# Side-chain choices in a nanobody against a YqcC-like protein

The binding site on this YqcC-like domain-containing protein from Halothiobacillus posed a mixed chemical problem. Its loops exposed backbone groups that need hydrogen-bond partners once water is displaced, its helices offered nonpolar surface, and positively charged arginines lay among them. A binder had to accommodate all three at close quarters.

Target sequence: MSLKAPAPSDLFTLLDEIAYTLREIGLNTERPSDAALASTAPFCFDTLEFHAWLEWVFLPRMQQTIEHERNLAAPCSIAPLAEYQFATYAEPTHHLLALLTELDTQINAYFDFPAENQI

Starting nanobody sequence: QVQLQESGGGLVQPGGSLRLSCAASGFTVGSYDMSWVRQAPGEGREWVSDIDRNLDMAFYADSVKGRFTIARDNVKNTLYLLMDSLKSDDTAVYYCARKTPGSYGDIEKFDHWGQGTQVTVSS

A model of the two together, with the target as the first chain:
Amino acid sequence: MSLKAPAPSDLFTLLDEIAYTLREIGLNTERPSDAALASTAPFCFDTLEFHAWLEWVFLPRMQQTIEHERNLAAPCSIAPLAEYQFATYAEPTHHLLALLTELDTQINAYFDFPAENQI
Amino acid sequence: QVQLQESGGGLVQPGGSLRLSCAASGFTVGSYDMSWVRQAPGEGREWVSDIDRNLDMAFYADSVKGRFTIARDNVKNTLYLLMDSLKSDDTAVYYCARKTPGSYGDIEKFDHWGQGTQVTVSS
């Protein structure tokens, strides 16, 4: 039962740690082509592996959302998706999954979902 | 080919409600990140709300949080902005906009805009 929301700097640190961990376990990539990033398929599944989508689409979007003080309307739930996707990876993804689980917690606390508190 | 047409604006009293619609053609609305942006008289454009094509994440400006709801209907290929508890400060032209694909680090980059619909809140 914590009422303390994280600061934006706490979230930026966590986003940076996720990006760093991707590099440390060998899942960072070169920047995908503009065409690959412009995919309209869900999660860019036709042009990007999940770890590339995470690095080049999800993390930048989340950072921008926090920097521009935009408010999320529904809970962030990236960790279950990541757990499913990483199940077939040979790389040691345990720490990355722990960071993504923490990200869901911190993002949801940061945005203090009005619907949860407006009951 | 790509077109966005807003509708549903009008004159409303403070505390009232409106539903804006943005009919899209030439693309599938569910395949793009979509936004509502407004421009009050004599002011620059102000971002209002986004809906993400993945994870169904929706975002709002502080000025409208708790009062506005963005939604989309992929069957009708239409984006909506449901506006409640309207105030005089909400008076503006409201635009539907499509975010440029691949611009994830530039949250305000748009490649197509509608022509706008006027919302006027006054007693």

All structures, and all gains or losses in binding, were computed rather than measured. Residues are numbered sequentially along each chain, without an antibody scheme. Each design was built from, and compared with, the best so far, called the reference.

1. If tested, Ala58Glu/Tyr104Phe should come out behind the reference, here the starting nanobody. In CDR2, Ala58 had paired its backbone with target Ala73, while Tyr104 in CDR3 had hydrogen-bonded to the backbone of target Leu37. The variant could not be placed reliably, and the effects of the added charge and the missing hydroxyl could not be separated.

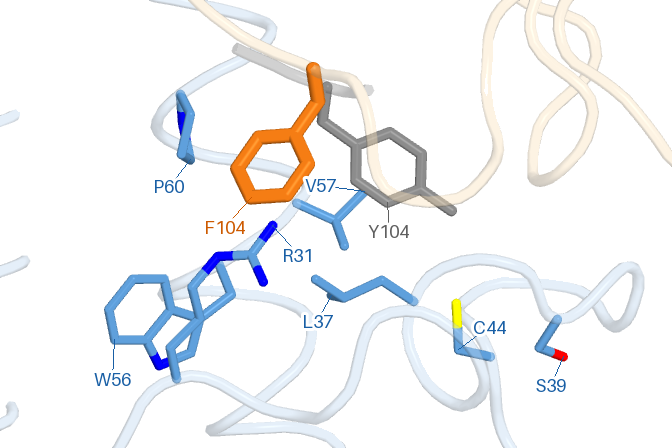
Tyr104Phe, with the old side chain gray, the new one orange, and target residues including Leu37 and Val57 blue. The close-ups each come from a single predicted structure, whose polar contacts are dashed; some don't hold up in repeat predictions, and the text doesn't count them.

2. The Asn54Ile variant was predicted to engage the target less strongly than the reference did. Asn54 in CDR2 had rested against target Phe43 and hydrogen-bonded to its backbone. No dependable complex emerged, but a branched hydrocarbon plausibly suited this polar setting less well than an amide.

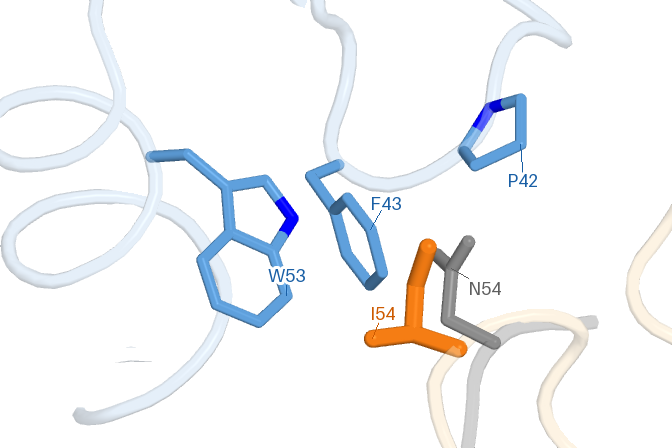
Asn54Ile beside target Pro42, Phe43 and Trp53.

3. Tyr32Ser/Phe59Asn was computed to be unfavorable for binding. Tyr32 in CDR1 had leaned on target Thr40, and Phe59 in CDR2 had covered target Thr65, Asn71 and Leu72. Exchanging both rings for small polar groups probably sacrificed packing, although the new geometry was uncertain.

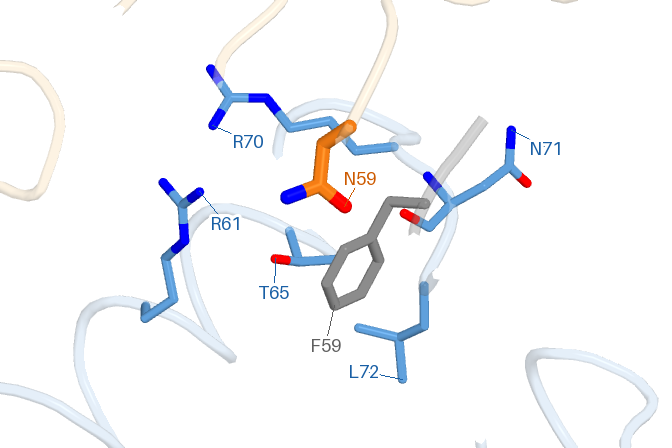
Phe59Asn near target Thr65, Asn71 and Leu72.

4. By the model's reckoning, Arg53Asn made a stronger binder than the reference. This CDR2 arginine had hydrogen-bonded to the target backbone at Ser39 and Ala41, whereas asparagine bonded at Thr40. Binder Asn54 switched to backbone pairing with target Phe43, and binder Leu55 gained packing against target Trp53 and Arg61. The shorter side chain may have let the loop settle better, outweighing a lost salt bridge between binder Asp33 and target Arg61. This design became the reference.

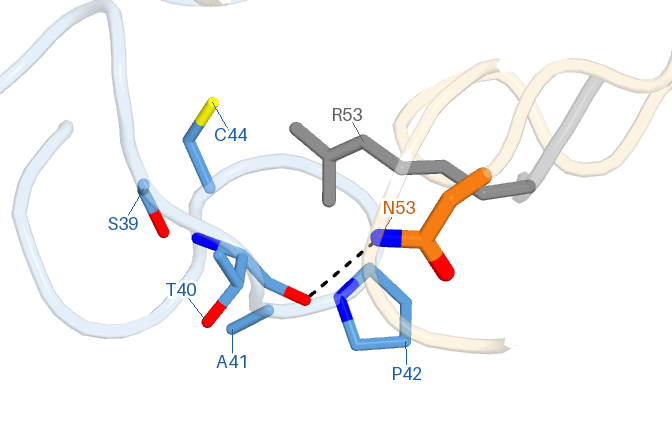
Arg53Asn alongside target Ser39, Thr40 and Ala41.

5. Met57Ser/Tyr104Phe was expected to fall far behind the new reference. Met57 in CDR2 had touched target Leu72, and binder Tyr104 had lain against target Leu37 and Val57. With no trustworthy structure, lost nonpolar bulk at 57 and the lost hydrogen bond at 104 both remained possible causes.

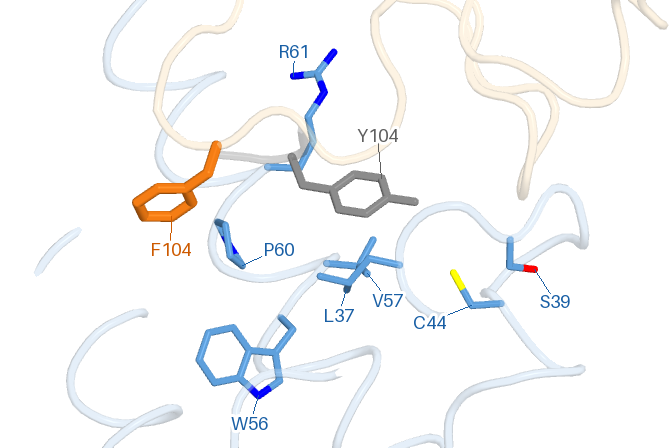
Tyr104Phe overlaid on the earlier design's pose, near target Leu37 and Val57.

6. The Lys99Asp/Gly102Asn variant was modelled as engaging the target far less strongly than the reference. In CDR3, Lys99 had sat near the like charges of target Arg61 and Arg70, and Gly102 had only grazed target Leu37 and Ala38. Charge reversal might have seemed helpful, so these contacts did not explain the result, and the variant's placement was unresolved.

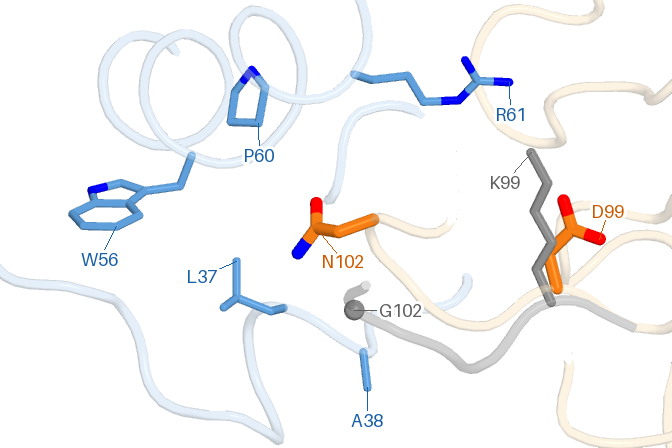
Lys99Asp/Gly102Asn overlaid on the earlier design's pose, near target Leu37, Ala38 and Arg61.

7. Asn53Tyr/Asn54Tyr was predicted to be highly unfavorable for binding. The binder's asparagines had followed the target backbone, forming hydrogen bonds at Thr40 and Phe43. The model found no convincing arrangement for the tyrosines, whose rings may have been too large for so close an approach.

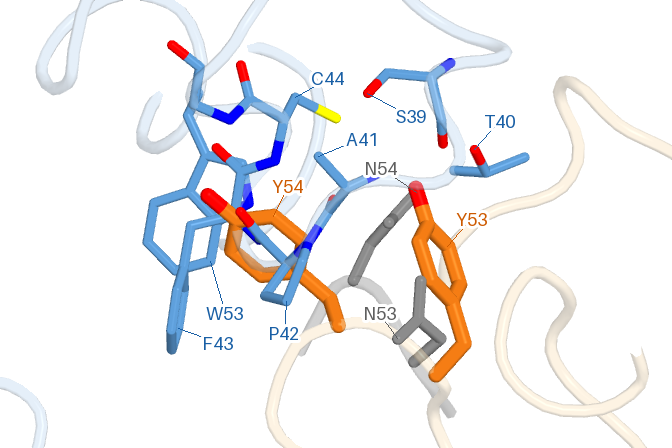
Asn53Tyr/Asn54Tyr overlaid on the earlier design's pose, near target Thr40, Phe43 and Cys44.

8. The model rated Asp50Glu/Asn54Trp a far weaker binder than the reference. Asp50 in CDR2 had formed salt bridges with target Arg61 and Arg70, while binder Asn54 had nestled against target Phe43 and Cys44. Either the longer acid or the bulky indole could have upset the fit, but no reliable structure showed which.

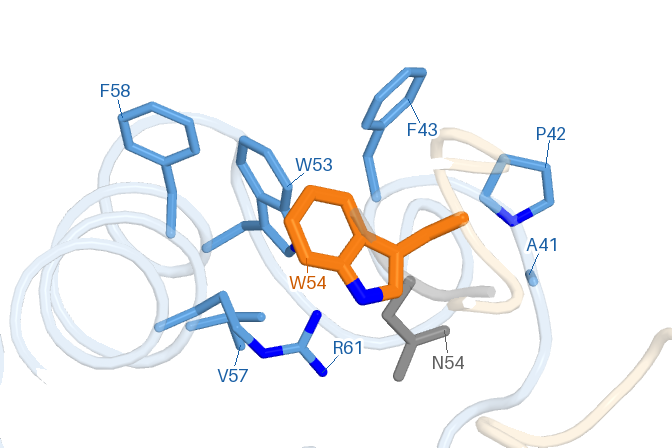
Asn54Trp among target Ala41, Phe43 and Trp53.

9. If tested alone, Tyr104Phe should finish far behind the reference. Phenylalanine kept the ring that had met target Leu37 and Val57 but lacked the hydroxyl that had bonded to the Leu37 backbone. Although the variant's geometry was uncertain, so small a chemical change pointed to that hydrogen bond as an important anchor.

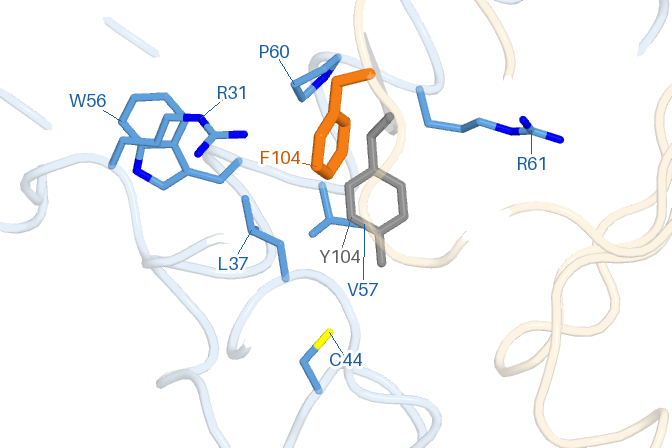
Tyr104Phe beside target Leu37, Trp56 and Val57.

10. The Leu55Phe variant was predicted to hold the target far less strongly than the reference did. Leu55 in CDR2 had fitted against target Trp53, Phe58 and Arg61. Phenylalanine was also nonpolar, yet yielded no credible complex, suggesting that size and shape mattered in this niche.

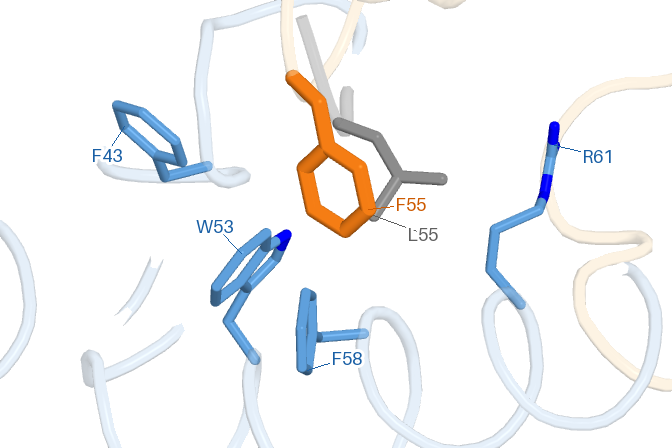
Leu55Phe among target Trp53, Phe58 and Arg61.

11. Ala58Ile/Phe110Tyr was computed to be highly favorable for binding. Binder Ile58 kept the backbone pairing with target Ala73 and added packing against it. Its neighbors Met57 and Phe59 gained contacts with target Met62 and Arg70, respectively. Position 110 in CDR3 made no lasting target contact before or after, so isoleucine offered the more visible explanation, though an indirect contribution from tyrosine could not be excluded. Both substitutions were carried forward.

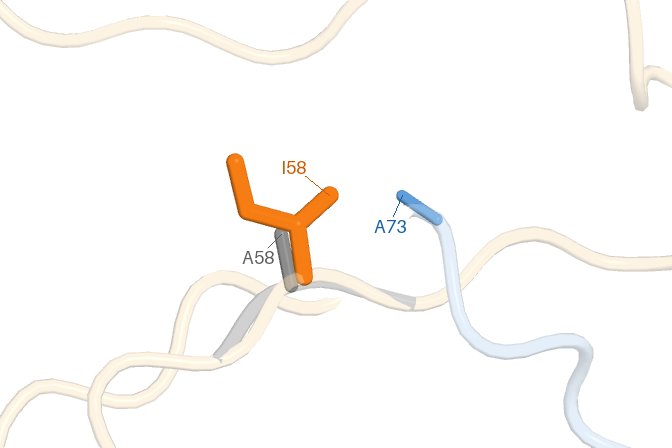
Ala58Ile next to target Ala73.

12. By the model's reckoning, Tyr104Trp/Gly105Asn gave a stronger binder than the reference. Tryptophan, whose indole NH can donate a hydrogen bond, preserved the link to the target Leu37 backbone and extended the packing to target Arg61. Binder Asn105 kept the backbone bond that glycine had made to target Gln64. Salt bridges from binder Asp52 to target Arg61 and binder Glu108 to target Arg70 disappeared. The broader ring may have compensated, but neither substitution was assessed alone. The pair entered the reference.

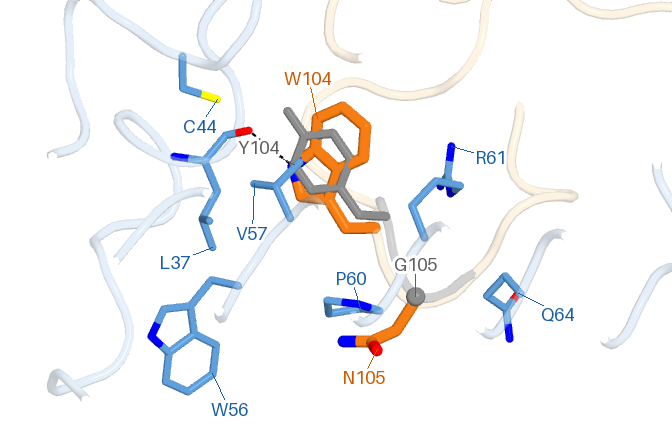
Tyr104Trp/Gly105Asn with target Leu37, Val57, Arg61 and Gln64.

13. Trp104Lys/Asp106Gln was expected to trail the reference by a wide margin. Binder Trp104 had spanned target Leu37, Val57 and Arg61, whereas Asp106 in the same loop had merely brushed target Arg61 and Gln64. The variant had no well-defined placement. Losing the ring and making the loop more positive beside an arginine were both plausible costs.

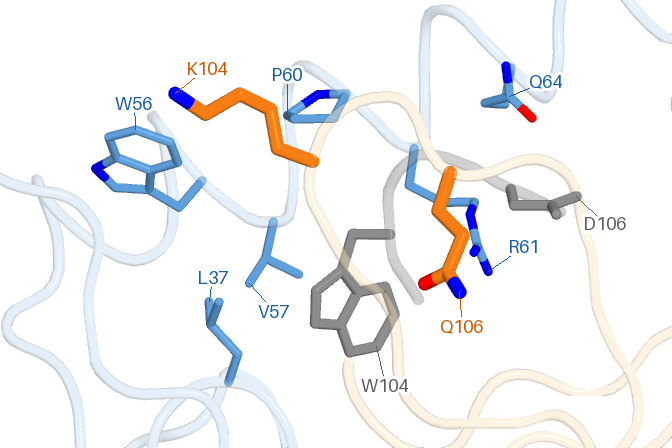
Trp104Lys/Asp106Gln overlaid on the earlier design's pose, near target Leu37, Arg61 and Gln64.

14. The Gly102Phe/Trp104Phe variant was predicted to engage the target far more weakly than the reference. Binder position 104 again lost its donor to the target Leu37 backbone, while a ring replaced the glycine that had skimmed target Leu37 and Ala38. Crowding may have added to the damage, but the complex could not be modelled with confidence.

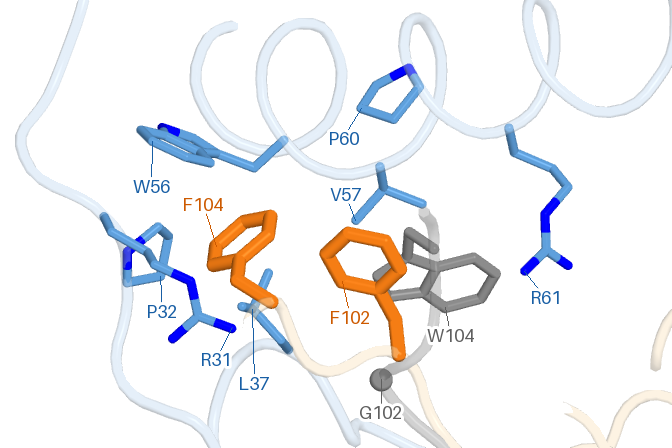
Gly102Phe/Trp104Phe overlaid on the earlier design's pose, near target Leu37, Val57 and Arg61.

15. Gly102Ile/Ser103Tyr was computed to be strongly unfavorable for binding. Binder Gly102 had made only glancing contact, and Ser103 had used its backbone to bond to target Arg61. No secure pose was found. Larger residues may have distorted this stretch of CDR3, since glycine permits turns that isoleucine resists.

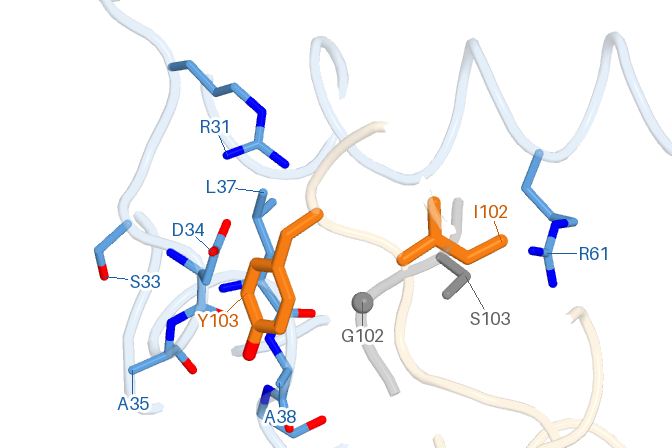
Gly102Ile/Ser103Tyr overlaid on the earlier design's pose, near target Leu37, Ala38 and Arg61.

16. The model judged Asp50Glu/Ile107Tyr a far weaker binder than the reference. Binder Glu50 bridged to target Arg61 as well as Arg70, but Tyr107 in CDR3 lost isoleucine's packing against target Thr65 and Arg61 and its backbone bonds to target Gln64 and Arg70. Binder Asn54 and Trp104 gained some packing, while Leu55 and Phe59 lost some and Asn54 stopped pairing with target Phe43. The extra salt bridge apparently could not offset a disturbed fit, for which either substitution might have been responsible.

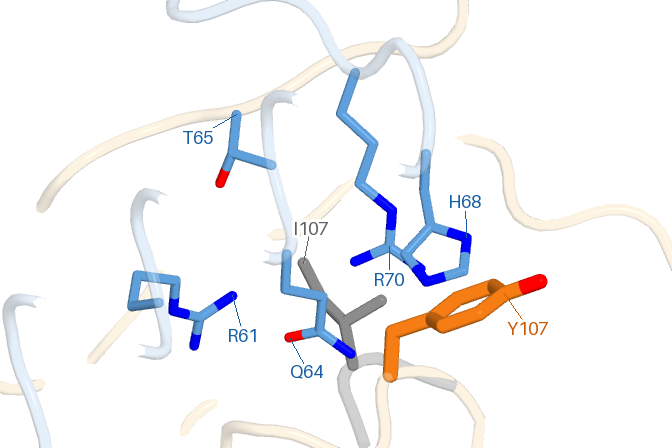
Ile107Tyr among target Gln64, Thr65, His68 and Arg70.

The best design overall was design 12, carrying Arg53Asn/Ala58Ile/Tyr104Trp/Gly105Asn/Phe110Tyr. It was predicted to bind far better than the starting nanobody, with a confidently modelled interface.

Final sequence: QVQLQESGGGLVQPGGSLRLSCAASGFTVGSYDMSWVRQAPGEGREWVSDIDNNLDMIFYADSVKGRFTIARDNVKNTLYLLMDSLKSDDTAVYYCARKTPGSWNDIEKYDHWGQGTQVTVSS

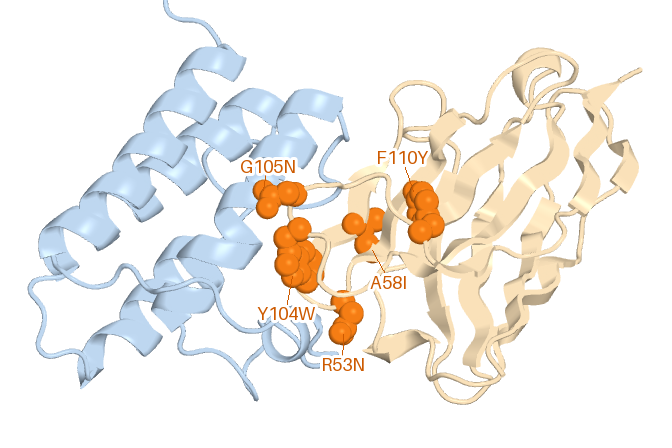
The final complex, with the target pale blue, the binder pale orange, and side chains that differ from the start as orange spheres.

For this target, the predictions favored hydrogen bonds to exposed backbone, surrounded by well-fitted nonpolar side chains. In the binder's CDR2, that meant compact asparagines at 53 and 54 along the target loop from Thr40 to Phe43, with leucine at 55 against target Trp53. Binder Met57, Ile58 and Phe59 supplied nonpolar cover around target Leu72 and Ala73.

In CDR3, they favored an aromatic residue with a hydrogen-bond donor at 104, tryptophan or tyrosine, facing target Leu37. The best design also retained glycine at 102 and isoleucine at 107, along with the CDR2 aspartate at 50 opposite target Arg70, although these positions were only varied in paired substitutions.

The predictions argued most directly against phenylalanine at binder positions 55 or 104 and isoleucine at 54, and more tentatively against added bulk at 53, 54, 102, 103 or 107. Salt bridges were a poor guide by themselves: predicted binding rose in designs that lost them and fell in one that gained one.